# Nanobody substitutions against a putative pre-16S rRNA nuclease

The target was a putative pre-16S rRNA nuclease from Mycoplasmatota, possibly one domain of the protein.

Target sequence: MKRKLAIDLGTKRCGFAISDAFSMMAFPLENFSFNENNYDAVILKIQKILAEYSIDTFILGYPTKISGEKIAMTLNVEKFKQKLEENFDIPVVYVNENETTKKATEILINANLSRKKRKNLKDKLAAQLILEKYINRGK

Starting nanobody, numbered sequentially: EVQLVESGGGLVQPGGSLRLSCAASGGTSNKKLMGWFRQAPGKEREFVAAIILTSGSTAYADSVKGRFTISADNSKNTAYLQMNSLKPEDTAVYYCAKASNGLGTDWGQGTLVTVSS

All structures and effects on binding were computed, and none was measured experimentally.

## K31L

The model suggested that K31L, in CDR1, left affinity where it was. The lysine had hydrogen-bonded to the backbone of target E85, lain against N87 and F88, and formed a salt bridge with D89. Leucine made no lasting contact, and the backbone bond between binder K32 and target E86 also disappeared. The contacts did not explain why these losses were tolerated. The starting design remained the parent sequence.

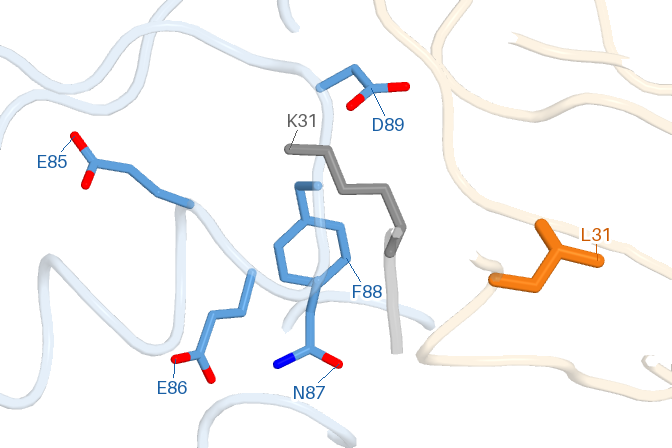
K31L beside target E85 to D89, with the old side chain gray, the new one orange and target residues blue. Throughout, dashed lines are the polar contacts of just the one model drawn; the text counts only contacts that most of the models share.

## K31G/S100N

With K31G/S100N, predicted affinity fell. Glycine removed the CDR1 side chain that reached target E85 to D89, while asparagine enlarged a CDR3 residue that had only grazed target L50. The variant could not be placed reliably on the target, and neither substitution could be blamed alone. Both were dropped.

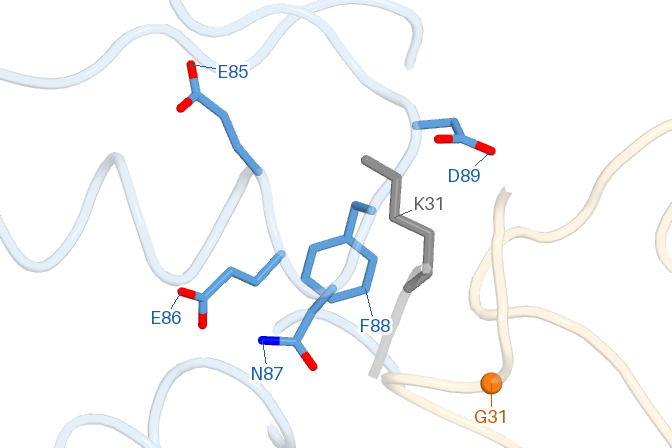
K31G near target E85 to D89, with the variant overlaid on the earlier design's pose.

## A59F

Next to the parent sequence, the A59F variant was predicted to bind far worse. This CDR2 alanine had rested against L44 on a target helix, and with phenylalanine no dependable binding mode emerged. A methyl group probably suited the close approach to the helix, whereas a ring needed too much room. Alanine was kept.

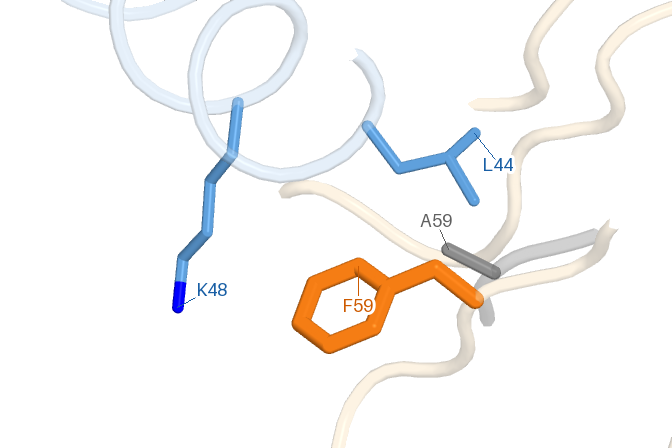
A59F with target L44 and K48.

## I52T

The model suggested that I52T, also in CDR2, left affinity far lower than before. Isoleucine had covered target D40, I43 and L44, and the threonine variant had no well-defined position on the target. A shorter side chain bearing a hydroxyl was probably a poor partner for the nonpolar I43 and L44. The substitution was discarded.

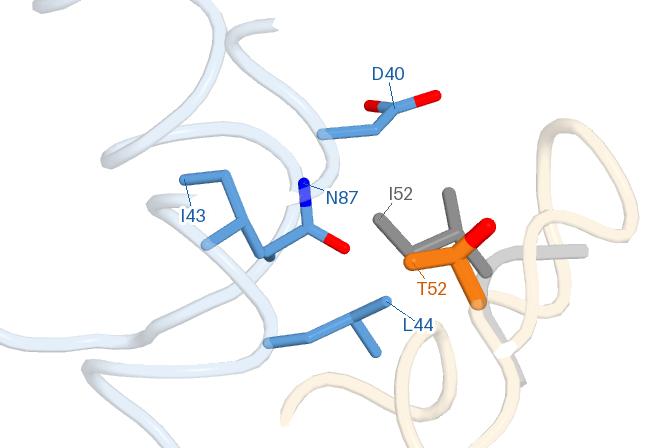
I52T among target D40, I43, L44 and N87.

## S57M/A99I

S57M/A99I lowered the expected affinity. In CDR2, methionine spread across target D40, A41 and L44 but could not replace the serine's hydrogen bond to D40. In CDR3, isoleucine met target Q47, where alanine had merely brushed N87.

Binder N101 gained contact with target D89, but binder K31 left target F88 and binder K32 lost its backbone bond to target E86. The added bulk apparently did not repay the lost bonds, and the pair was set aside.

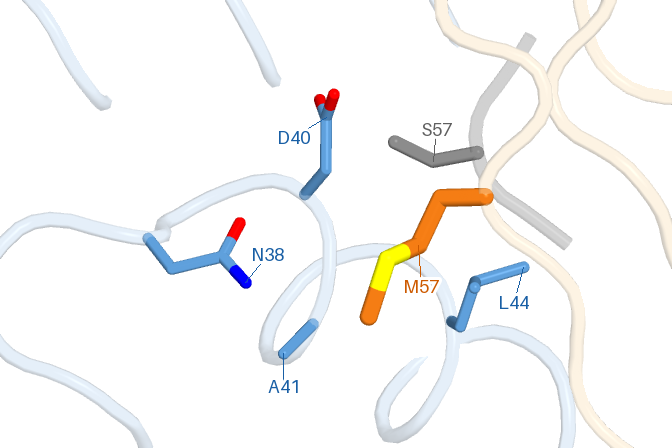
S57M with target N38, D40, A41 and L44.

## A50F

Compared with the parent sequence, the A50F variant bound worse in the model. The CDR2 alanine had sat at the edge of contact with target L44 and Q47, and phenylalanine pressed against Q47. That firmer contact did not account for the decline, though the ring may have been crowded against the helix. It was not retained.

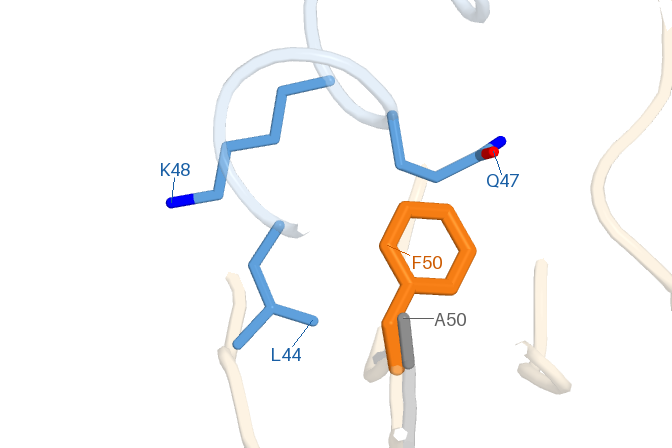
A50F facing target L44, Q47 and K48.

## T58S/S100A

The model suggested that T58S/S100A left affinity higher than before. CDR2 position 58 only skimmed target L44 with either residue, and the faint contact of CDR3 position 100 moved from target L50 to D89. Binder K31 lost its contact with target N87 and its salt bridge to D89.

Both side chains had shrunk, but the contacts neither explained the gain nor showed which mattered. This variant became the parent sequence.

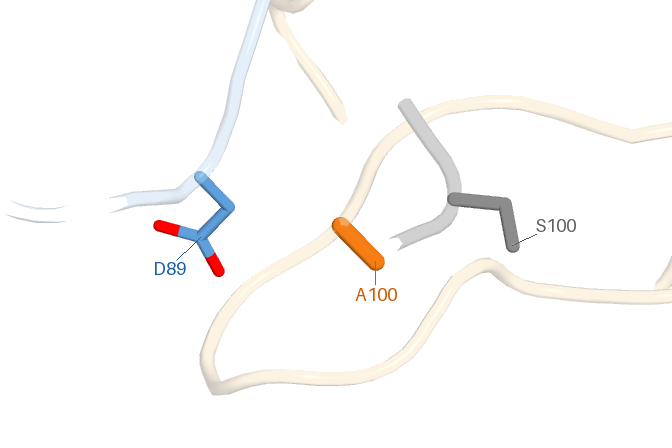
S100A near target D89, with the old binder overlaid on the new pose.

## K32N/I52Q

With K32N/I52Q, computed affinity fell sharply, and the complex could not be modelled with confidence. K32 in CDR1 had bonded to target E86 through its backbone, which asparagine could in principle also do. Glutamine put a polar amide where I52 in CDR2 had met target D40, I43 and L44. The earlier I52T result made position 52 the likelier cause, although the effects were not separated. Neither substitution was kept.

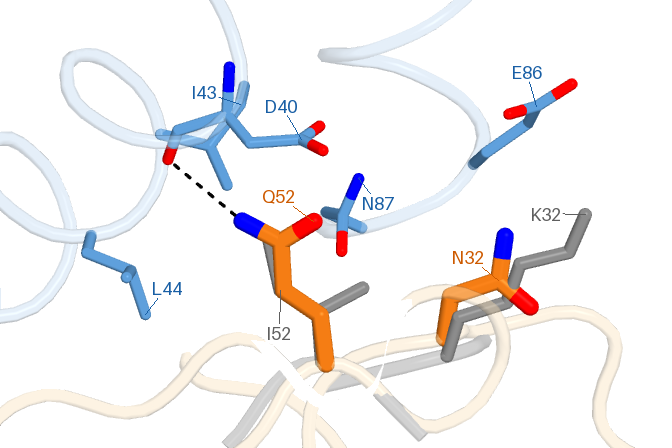
K32N/I52Q with target D40, I43, L44, E86 and N87.

## L33Y

Against the parent sequence, the L33Y variant was predicted to bind much more weakly. The CDR1 leucine had nestled among target Q47, N87 and F88, bridging separate stretches of the chain. Tyrosine gave no trustworthy placement, perhaps because its long, rigid side chain could not fit that space. Leucine stayed.

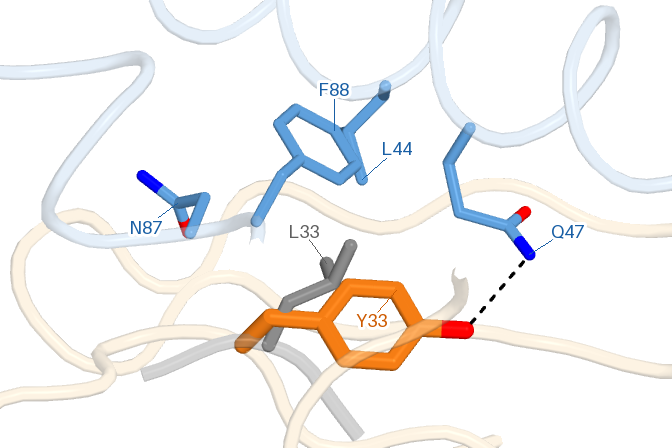
L33Y among target L44, Q47, N87 and F88.

## S57Y

The model suggested that S57Y left affinity far lower. Like methionine before it, tyrosine at this CDR2 position lay across target D40, A41 and L44 and gave up the hydrogen bond to D40. Binder K31 regained contact with target N87. A short hydroxyl donor beside the D40 carboxylate seemed more valuable than wider coverage, and serine was retained.

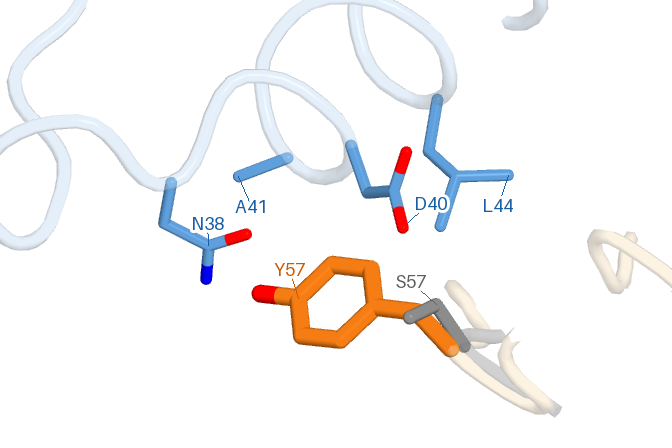
S57Y with target N38, D40, A41 and L44.

## A99G

Through A99G, in CDR3, predicted affinity rose. Alanine had lightly touched target N87, and glycine was similarly marginal against N87 and F88. With so little change in direct contact, the benefit may have come from extra room or backbone freedom that let the loop settle. A99G joined T58S/S100A in the parent sequence.

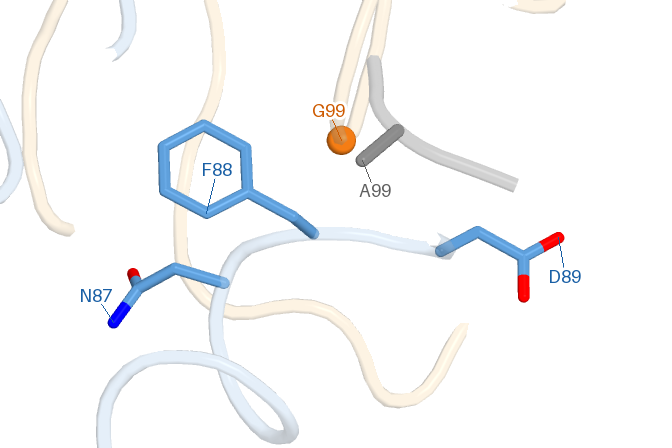
A99G beside target N87, F88 and D89.

## N101S

Next to the parent sequence, the N101S variant was expected to bind better. In this background the CDR3 asparagine had leaned on target L50, whereas serine only grazed Q47 and L50. Withdrawing a polar amide from a nonpolar leucine may have eased the fit, since no new bond explained the gain. N101S was carried forward.

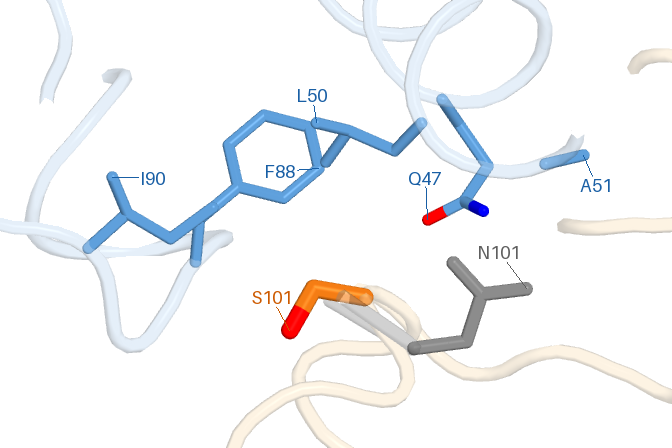
N101S with target Q47, L50, A51, F88 and I90.

## L33V

The model suggested that L33V left affinity far below that of the parent sequence. Valine preserved this CDR1 position's contacts with target Q47 and F88 and its backbone hydrogen bond to N87, but no longer nestled against N87.

In the binder framework, F37 gained contact with target A51, while F47 lost target Q47 and A51. Binder K31 also lost its bond to the target F88 backbone. Leucine's extra reach apparently helped seat the wider interface, and valine was rejected.

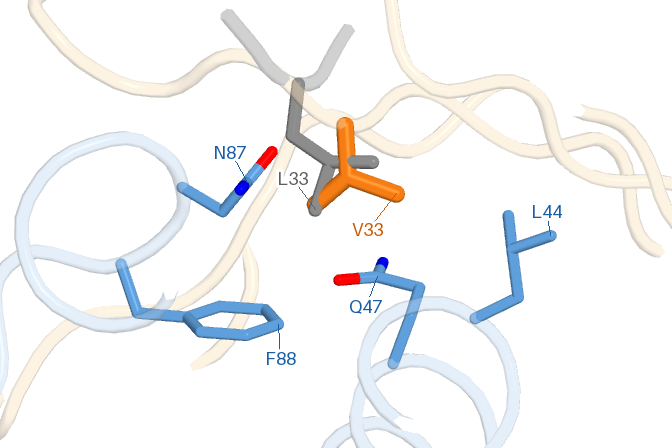
L33V among target L44, Q47, N87 and F88.

## L103V

With L103V, computed affinity held about steady. The CDR3 leucine had reached target I55 and D56, in a loop and the adjoining strand. Valine found no persistent partner, and binder K31 lost its bond to the target F88 backbone. Neither interaction appeared essential on its own, but with no gain the parent sequence was unchanged.

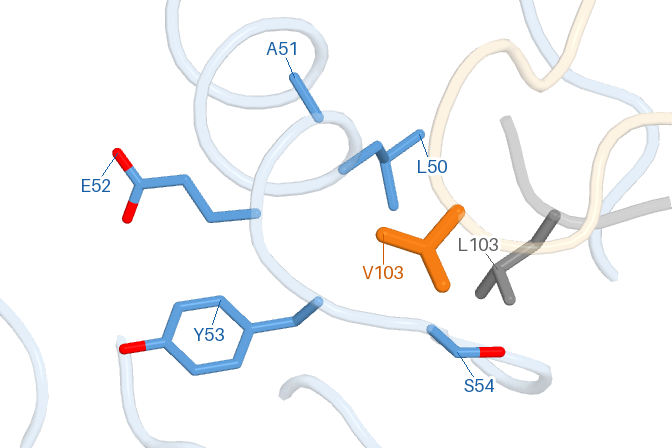
L103V near target L50 to S54, with the old binder overlaid on the new pose.

## S58T/S101N

Relative to the parent sequence, the S58T/S101N variant, which restored two starting residues, was predicted to bind worse. CDR2 position 58 still only skimmed target L44. In CDR3, asparagine lay against target I90 in place of serine's light contacts with Q47 and L50, and binder K31 lost its bond to the target F88 backbone. The result agreed with the earlier preference for serine at 101 but did not isolate position 58. Both serines stayed.

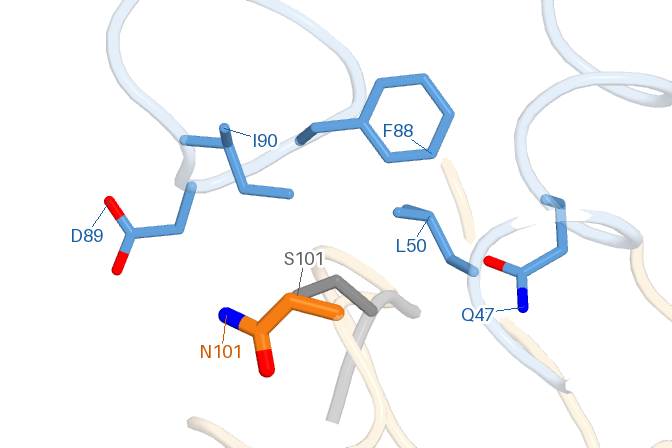
S101N with target Q47, L50, F88, D89 and I90.

## K31R

The model suggested that K31R left affinity far lower than before. The CDR1 lysine had by now been donating hydrogen bonds to the backbone of target E85 and F88 while touching F88 and D89. Arginine engaged only D89, forming a salt bridge.

Its broad guanidinium group may have fitted poorly where lysine's compact tip had sat. Lost bonds alone were an incomplete explanation, since leucine had been tolerated in the starting design. Lysine was kept.

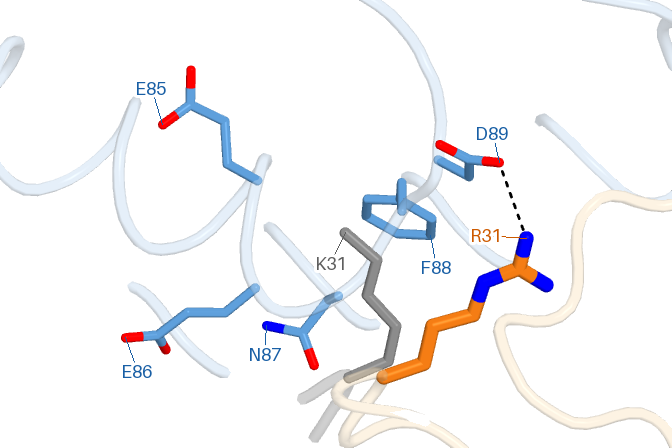
K31R beside target E85 to D89.

## L33N

L33N caused a large fall in predicted affinity. The CDR1 leucine had fitted among target Q47, N87 and F88, with a backbone bond to N87, and the asparagine variant could not be positioned reliably. Asparagine is close to leucine in size but polar, so together with L33Y and L33V this suggested that both shape and hydrophobicity mattered. It was dropped.

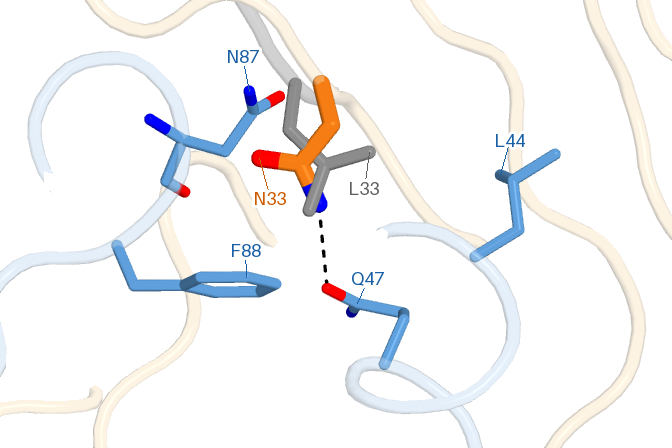
L33N among target L44, Q47, N87 and F88.

## S55N/L103I

Next to the parent sequence, the S55N/L103I variant bound far worse in the model. Asparagine at CDR2 position 55 still hydrogen-bonded to target D40, but neighboring binder S57 lost both its bond and its contact with D40. In CDR3, isoleucine met target E52, Y53 and S54 rather than I55 and D56.

Binder A100 gained contact with target F88, while binder K31 lost its bond to that residue's backbone. Disruption around D40 was a plausible cause, but neither substitution was tested alone, and neither was kept.

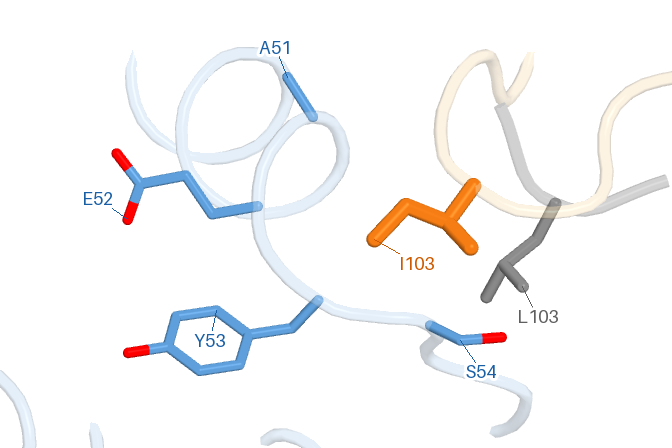
L103I near target A51 to S54, with the old binder overlaid on the new pose.

## Final design and target preferences

The best design carried T58S/A99G/S100A/N101S and was predicted to bind far better than the start, with a confidently modelled interface.

Final sequence: EVQLVESGGGLVQPGGSLRLSCAASGGTSNKKLMGWFRQAPGKEREFVAAIILTSGSSAYADSVKGRFTISADNSKNTAYLQMNSLKPEDTAVYYCAKGASGLGTDWGQGTLVTVSS

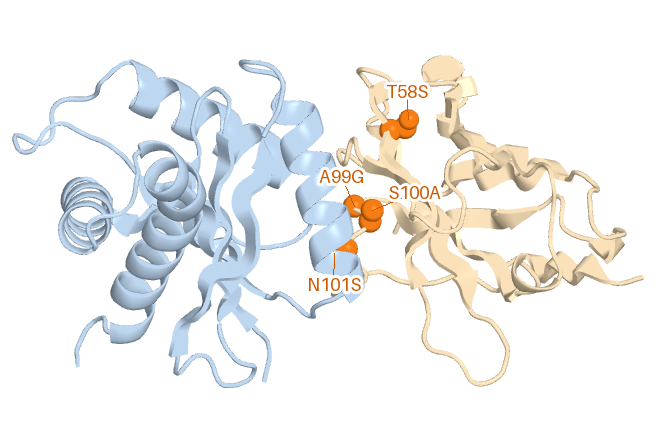
The final complex, with the target pale blue, the binder pale orange and side chains that differ from the start as orange spheres.

Along the target helix from D40 to A51, the predictions favored a hydrophobic I52 over target I43 and L44, small hydroxyl donors at binder 55 and 57 for target D40, and alanines at binder 50 and 59. Framework F47 covered target Q47, K48 and A51, and the backbones of binder Y60 and A100 bonded to target K48 and Q47, respectively.

At target E85 to D89, the predictions favored binder L33, which also reached target Q47 and tolerated none of the replacements tried. Binder K31 and K32 supplied hydrogen bonds to the target backbone, although position 31 accepted leucine early on. Small residues suited CDR3 positions 99 to 101, while L103 seemed less critical.

The predictions argued against aromatic bulk at binder 33, 50, 57 and 59, shorter or polar residues at 33 and 52, and arginine at 31, even with a salt bridge to target D89.